# Minibinder variants against FitB

The target was the bacterial probable ribonuclease FitB.

Target sequence: MYLLDTNIISELKKLDSGKIHPQVQRWAYSINLMQTKVSVVSITEIRTGILSLARKDQAQAASLDNWFTNRLLPAYRTRTLSVDTEVALICAQLHIPAKRPINDAYIAATAIAHNLTLVTRNVRDFQGLPLMLENPFE

Starting binder sequence: SLSDKEYARKFKRLDKELKAALKKVEKSNHDEAYMNEAQAVMQQIYDVGRKAPVLKKEFFKAIFLFYFIIL

Computed backbone of the complex, before any changes:
């Protein structure tokens, strides 16, 4: 079972245009998509990016918002994981001994709490944490 | 093991099943039961693709459609 980091969700969308990284495309062809989950933190990050883009390119932002609303959210309706108390307590531990970006900490904590393999381009950001990591770009 | 011709027939049947399953996903606005049905068909397509590399182009088209509808 996989937890997809925000950058992996964004890369998978590129299948629509054929611009997807070849290694990620091969990985996508090898997995059971129904065994993938996402964090509410990634939902926030994607929505924030769309809203920010709307301030400078409203047409492109509207296209991405249509994909977000009509494809991404429905696809993960039952497979979007929230930040509950258990995740929050794990997240707090991940800031010791050294602080890390809060969104990364919540995503890692979600993977730990649910015993999921975190799929990400940035495995270095999570090294040393008690979770399984997979980088489809390699 | 099956011949390339037998794999091509199997793929053609599975591709038709995939398209039917994906139509149900669209009509239901991503109902989980229909998404699971489509994934089950797609799993059989993955198996054929591994066993019959000659079908690579058809395999890629089926996967593109699957991701385009599901995600």
């Amino acid at each position: 079972m996989y937890l997809l980091d925000t950058n992996i969700i964004s890369e998978l969308k590129k299948l629509d245009s054929g611009k997807i990284h070849p290694q990620v495309q091969r990985w996508a062809y090898s997995i059971n998509l129904m065994q993938t989950k996402v964090s509410v933190v990634s939902i926030t990050e994607i929505r924030t990016g769309i809203l920010s883009l709307a301030r400078k390119d409203q047409a492109q932002a509207a296209s991405l918002d249509n994909w977000f609303t009509n494809r991404l959210l429905p696809a993960y309706r039952t497979r979007t994981l929230s930040v509950d108390t258990e995740v929050a307590l794990i997240c707090a531990q991940l800031h010791i001994p050294a602080k890390r970006p809060i969104n990364d900490a919540y995503i890692a904590a979600t993977a730990i709490a649910h015993n999921l393999t975190l799929v990400t381009r940035n495995v270095r950001d999570f090294q040393g944490l008690p979770l399984m990591l997979e980088n489809p770009f390699e | 093991s099956l011949s390339d011709k037998e794999y091509a027939r199997k793929f053609k049947r599975l591709d038709k099943e995939l398209k039917a399953a994906l139509k149900k996903v669209e009509k239901s606005n991503h109902d989980e039961a229909y998404m699971n049905e489509a994934q089950a068909v797609m799993q059989q397509i993955y198996d054929v693709g591994r066993k019959a590399p000659v079908l690579k182009k058809e395999f890629f088209k089926a996967i593109f459609l699957f991701y385009f509808i599901i995600l």

All structures and binding effects described here are model predictions, and experiments might show something different.

## 1. E32P

Predicted affinity fell sharply with E32P, and the starting design was kept. In the binder's second helix, E32 had formed a hydrogen bond with target T78, whereas the proline variant could not be placed reliably on FitB. Proline restricts the backbone and lacks an amide hydrogen, so it may have disturbed the local helix geometry.

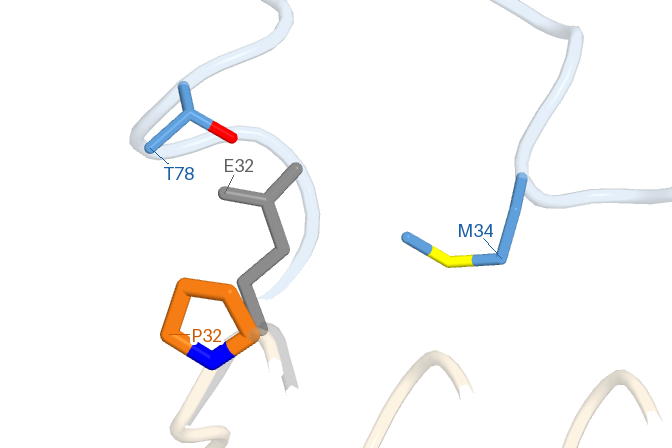
E32P is overlaid on the earlier design's pose near target M34 and T78, with the old side chain gray, the new one orange and target residues blue. Only one of the repeated predictions is pictured each time, with dashes for its possible hydrogen bonds; the text goes by what most predictions agree on, which may be fewer bonds.

## 2. Q43K

The Q43K variant scored far below the starting design and was dropped. Q43, also in the binder's second helix, had only grazed target N32, yet lysine left the binding arrangement uncertain. A longer, positively charged side chain may be unwelcome here, but the light original contact does not explain so large a loss.

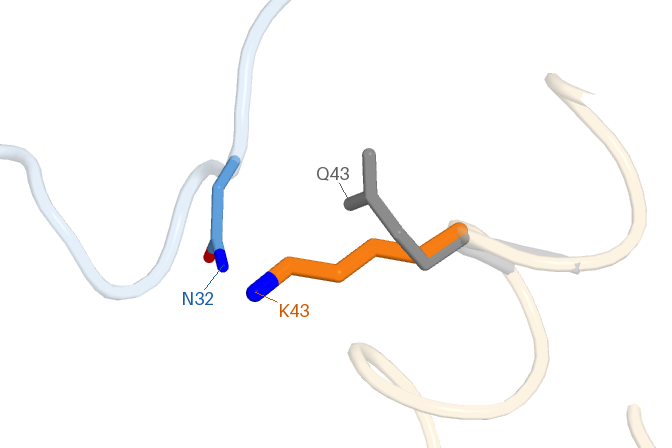
Q43K is overlaid on the earlier design's pose beside target N32.

## 3. F59Y and L71V

Together, F59Y and L71V were expected to reduce affinity greatly, and neither was kept. F59, in the binder's third helix, had made only glancing contact with target Y29. The binder's terminal L71 had rested against target L12 and Y76, with a backbone hydrogen bond to target W67. No dependable complex emerged for the variant. The shorter valine may have weakened the nonpolar contact, but its effect could not be separated from that of the added tyrosine hydroxyl.

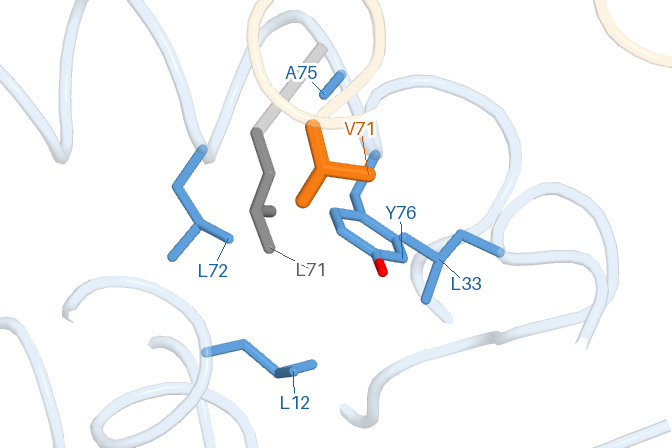
L71V is shown with target L12, L33, L72, A75 and Y76.

## 4. F60L and I70L

Combining F60L with I70L also sent predicted affinity far below that of the start, which remained the best design so far. In the binder's third helix, F60 had leaned on target Y29 and I70 on target L33. With both replaced, the binder's placement became uncertain. Leucine kept both sites hydrophobic, which suggests that side-chain shape mattered at one or both.

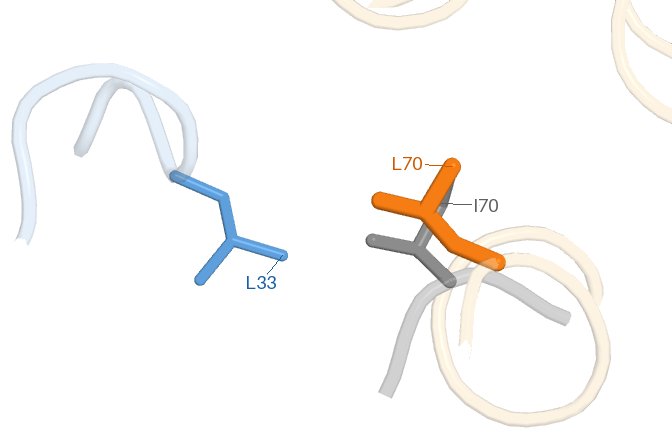
I70L is overlaid on the earlier design's pose next to target L33.

## 5. F64R

Predicted affinity rose with F64R, making this variant the best design so far. F64, in the binder's third helix, had lain against target L15, while arginine only brushed target L15, D16 and G18. These light contacts do not clearly explain the gain. A positive charge near target D16 could have helped, as could replacing a rigid ring with a more adaptable side chain.

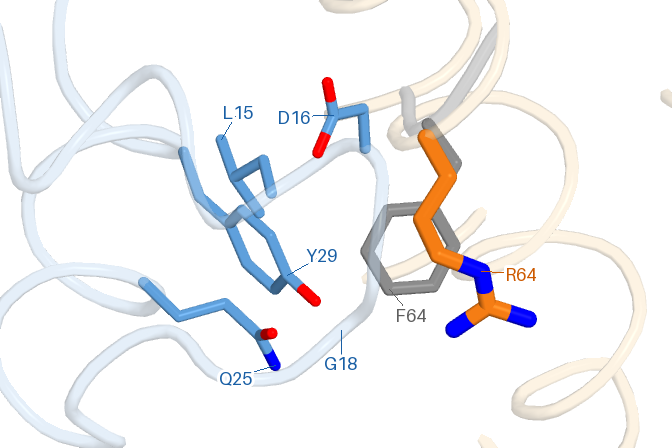
F64R is shown with target L15, D16, G18, Q25 and Y29.

## 6. L71F

Adding L71F was expected to enhance affinity further, and the change was carried forward. At the binder's end, leucine had contacted target L12 and Y76. Phenylalanine kept those contacts and the backbone hydrogen bond to target W67, and also reached target I9, K13, L33 and L72. The larger ring probably filled this mostly hydrophobic pocket more completely. Elsewhere, binder R64 gained hydrogen bonds to the backbone of target L15 and D16.

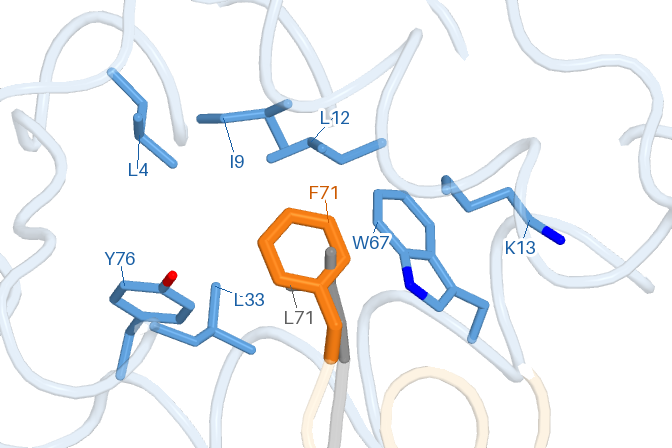
L71F is shown among target L4, I9, L12, K13, L33, W67 and Y76.

## 7. F68K and I70M

The variant with F68K and I70M scored above the best design so far, and both third-helix changes were kept. Binder F68 had lain against target D16 and R71; lysine gave up that packing but preserved the backbone hydrogen bond to R71. Methionine at binder position 70 contacted target M34, where isoleucine had met L33, and binder F60 gained a contact with target Q25. Either removing a ring from charged surroundings or adding methionine's flexible reach could have helped, but the pair did not show which.

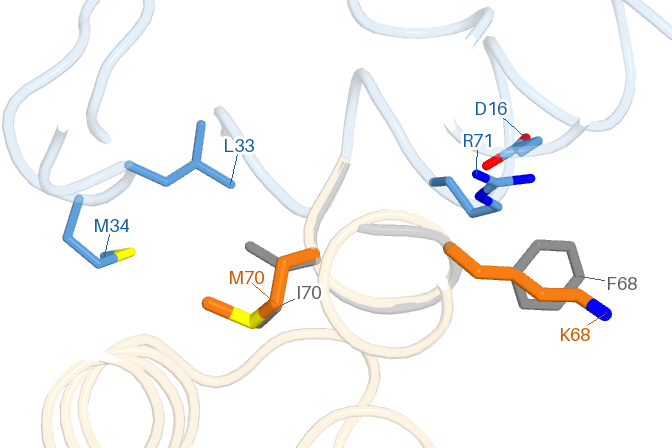
F68K and I70M are shown with target D16, L33, M34 and R71.

## 8. F59V

F59V left predicted affinity about the same and was not adopted. Binder F59 had only skimmed target Y29, and valine made no consistent contact with FitB. The ring therefore appeared to contribute little in this design.

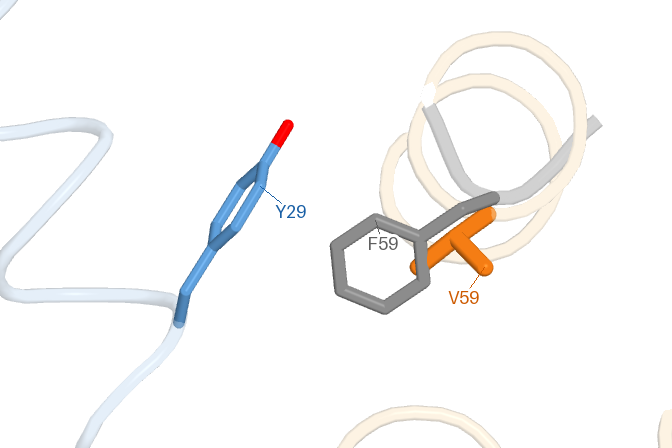
F59V is shown beside target Y29.

## 9. Y46Q

With Y46Q, predicted affinity rose, and the variant became the best design so far. Y46, in the binder's second helix, had rested against target Y29. Glutamine instead formed hydrogen bonds to the backbone of target Y29 and I31, where a helix gives way to a loop. Helix ends often leave backbone groups without partners, so a flexible polar side chain plausibly suited this site better than the ring.

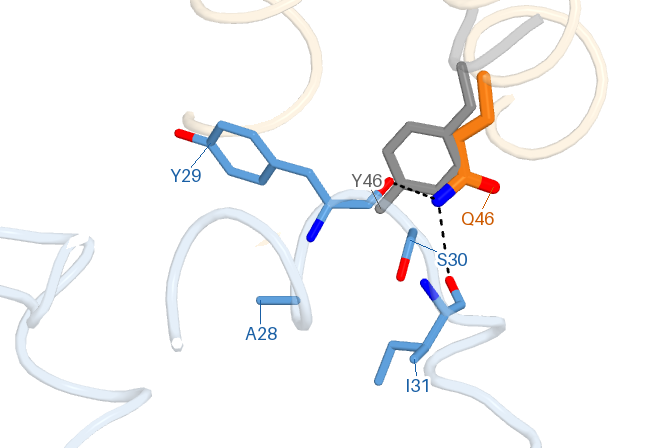
Y46Q is shown with target A28, Y29, S30 and I31.

## 10. E32S and K68R

The pairing of E32S and K68R scored about level with the best design so far, so neither change was retained. At binder position 32, serine preserved the hydrogen bond to target T78 but lost glutamate's packing against it. At binder position 68, arginine made the same backbone hydrogen bond to target R71 as lysine, as is reasonable for a main-chain interaction.

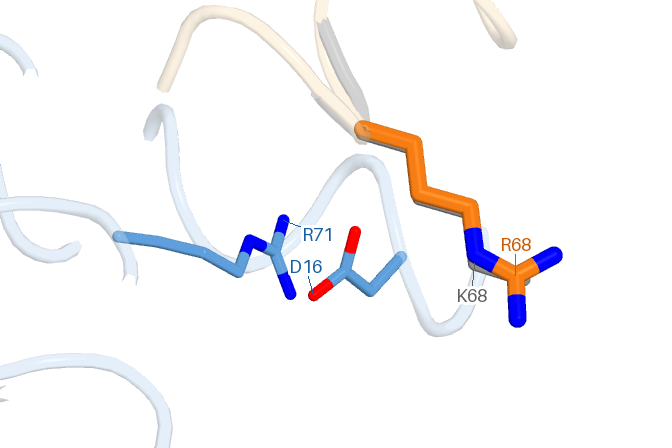
K68R is shown near target D16 and R71.

## 11. E32A

Predicted affinity was essentially unchanged by E32A, and glutamate stayed. Alanine lost the hydrogen bond to target T78 and made only faint contact with that residue, while binder F71 lost its contact with target K13. Neither interaction seemed essential. The earlier penalty for proline at this position was therefore more likely a backbone effect than the cost of a missing hydrogen bond to T78.

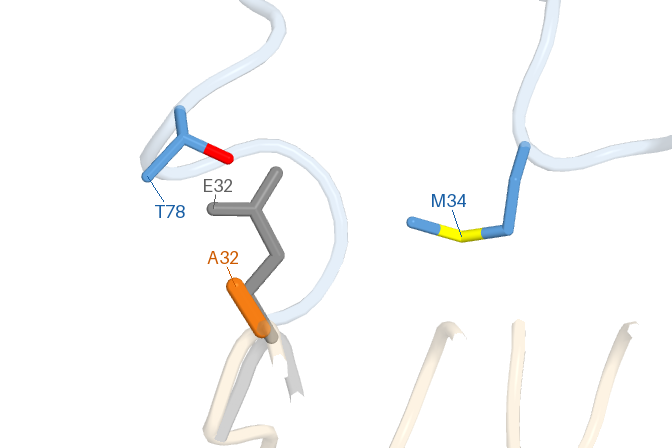
E32A is shown with target M34 and T78.

## 12. H30G

H30G was expected to have little effect on affinity and was not carried forward. In a binder loop, H30 had sat against target P74 and A75. Glycine gave up that packing and made a backbone hydrogen bond to target R77. Neighboring binder N29 came against target P74, and binder F71 lost contact with target K13. The loop's new contacts may have compensated for the missing histidine ring.

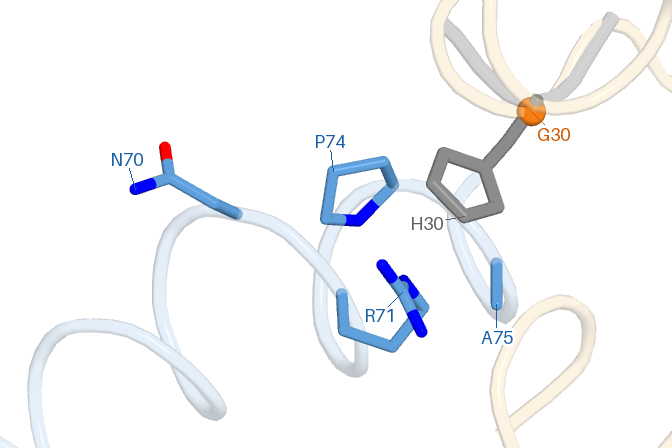
H30G is shown with target N70, R71, P74 and A75.

## 13. F71E

Predicted affinity fell steeply with F71E, so phenylalanine was retained. Binder F71 had nestled among target I9, L12, K13, L33, W67, L72 and Y76, whereas the glutamate variant had no reliably predicted binding position. Burying a carboxylate among mostly nonpolar side chains is costly, and the nearby positive charge of target K13 apparently could not offset it.

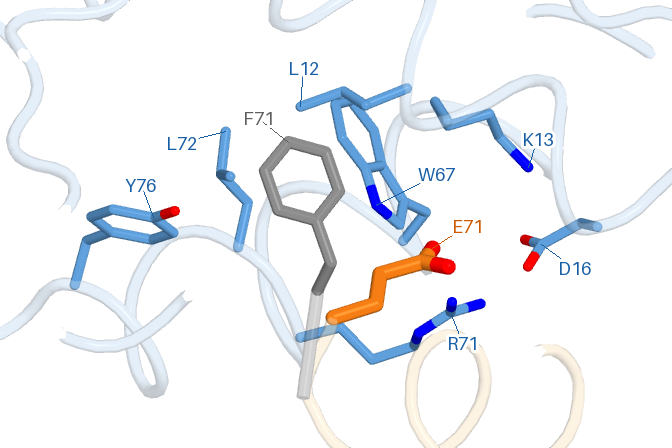
F71E is overlaid on the earlier design's pose among target L12, K13, D16, W67, R71, L72 and Y76.

## 14. Y67V

The Y67V variant scored far below the best design so far and was set aside. From the binder's third helix, Y67 had contacted target L15, A28 and L33 and formed a hydrogen bond to the backbone of A28. Valine kept only the contact with target L15. The site probably needs tyrosine's reach, with a ring spanning the nonpolar surface and a hydroxyl meeting the backbone, although this change removed both at once.

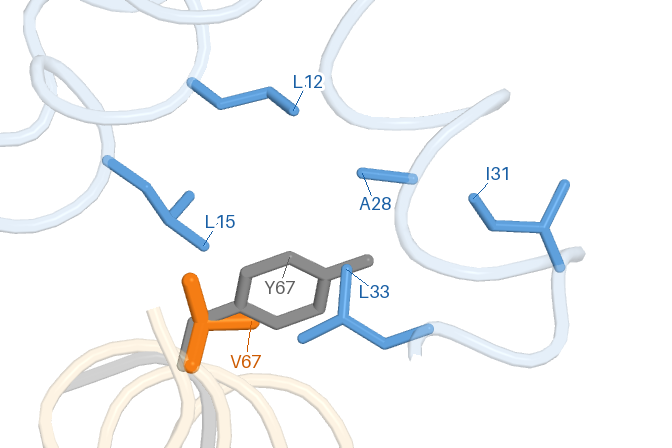
Y67V is shown with target L12, L15, A28, I31 and L33.

## 15. K68I

K68I made no appreciable difference to predicted affinity, and lysine remained. Isoleucine added contact with target D16 and kept the backbone hydrogen bond to target R71. That bond had persisted with phenylalanine, lysine, arginine and isoleucine at binder position 68, suggesting that the position contributed chiefly through its main chain.

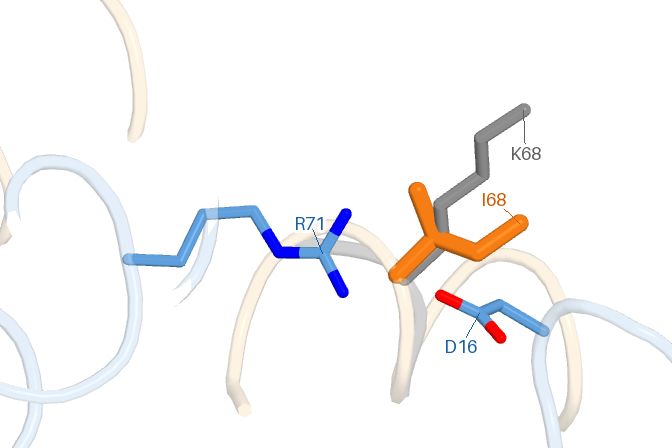
K68I is shown beside target D16 and R71.

## 16. Q43T and Q46R

Predicted affinity held about steady when Q43T was combined with Q46R, and this variant was not adopted. Threonine at binder position 43 lost the faint contact with target N32. Arginine at binder position 46 kept the hydrogen bond to the backbone of target I31, lost the one to Y29 and lay against target S30. Another long hydrogen-bond donor thus seemed acceptable here, although the two changes could have had offsetting effects.

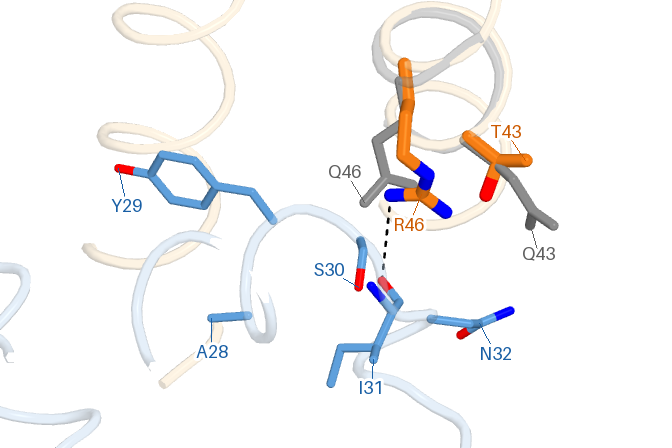
Q46R and Q43T are shown with target A28, Y29, S30, I31 and N32.

## 17. F71V

F71V was expected to reduce affinity and was discarded. Valine preserved the backbone hydrogen bond to target W67, but of the pocket residues that phenylalanine had packed against, it reached only target L33. Binder M70 also lost its contact with target M34. The penalty was milder than for glutamate, consistent with a small hydrophobic residue matching the pocket's chemistry while leaving much of it unfilled.

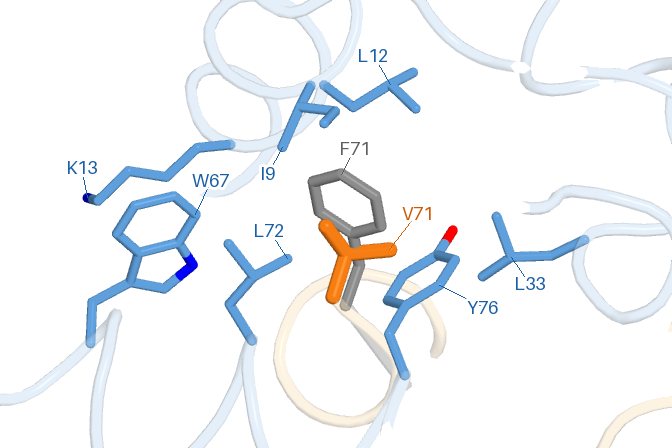
F71V is shown among target I9, L12, K13, L33, W67, L72 and Y76.

## 18. Q43T and I63M

Predicted affinity rose with Q43T and I63M together, and both were carried forward. Binder T43 grazed target N32 much as glutamine had, and M63 in the binder's third helix lay against target Y29 as isoleucine had. Binder Y67 gained contact with target Y29, while binder F71 lost contact with target K13. Unbranched methionine may have allowed a closer fit around Y29, but neither change was tested alone.

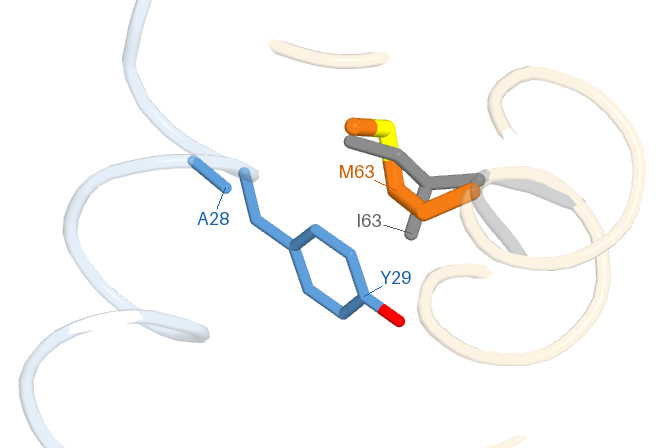
I63M is shown with target A28 and Y29.

## 19. R64L

The R64L variant scored on a par with the best design so far, and arginine was kept. Leucine traded the hydrogen bonds to the backbone of target L15 and D16 for nonpolar contact with L15. Either kind of interaction appeared sufficient, so the earlier gain from F64R may have owed more to removing phenylalanine than to adding a charge.

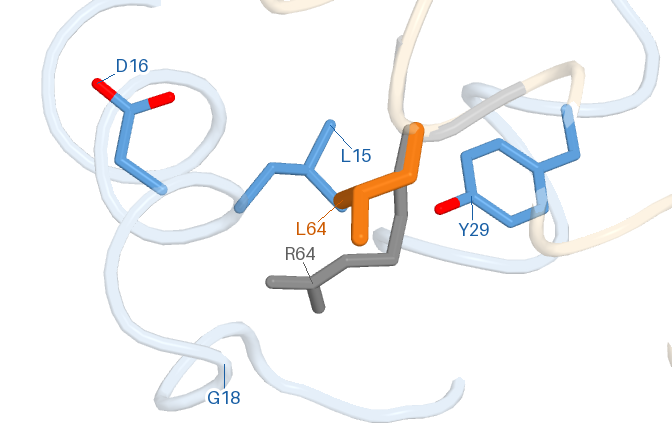
R64L is shown with target L15, D16, G18 and Y29.

## The best design and what the predictions favor

The best design overall was variant 18, which carried Q43T, Y46Q, I63M, F64R, F68K, I70M and L71F. Its predicted affinity was far above that of the start, and its interface was modelled with confidence.

Final binder sequence: SLSDKEYARKFKRLDKELKAALKKVEKSNHDEAYMNEAQAVMTQIQDVGRKAPVLKKEFFKAMRLFYKIMF

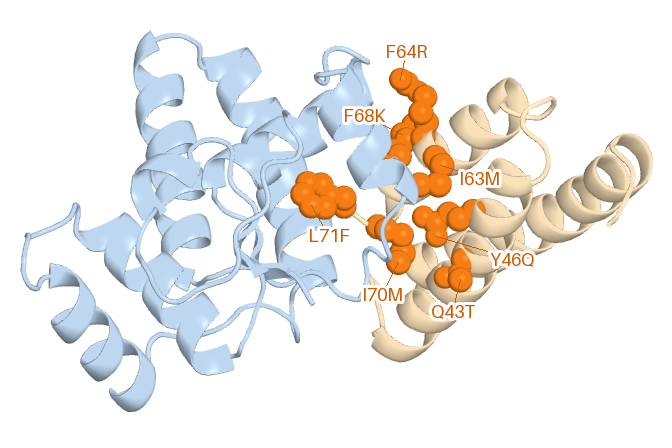
The whole final complex is shown with the target pale blue, the binder pale orange and the side chains that differ from the start as orange spheres.

The predictions most clearly favored two aromatic anchors on the binder: phenylalanine at position 71, in the pocket formed by target I9, L12, L33, W67, L72 and Y76, and tyrosine at 67, spanning target L15, A28, Y29 and L33 while bonding to the backbone of A28. At binder position 46, they favored a flexible polar residue such as glutamine that could reach the target backbone around Y29 and I31.

Hydrophobic support came from binder F60 and M63 against target Y29, binder F66 against target L33, and binder M70 against target M34. Binder N29, M35 and Q39 also held contacts but, like F66, were never varied, so their preferences remain unknown. Binder positions 30, 32, 59 and 68 accepted several substitutions, and position 64 did about equally well with arginine or leucine.

The predictions argued against shrinking either aromatic anchor, and against giving the binder glutamate at 71, proline at 32, lysine at 43, phenylalanine at 64, or leucines at 60 and 70 together.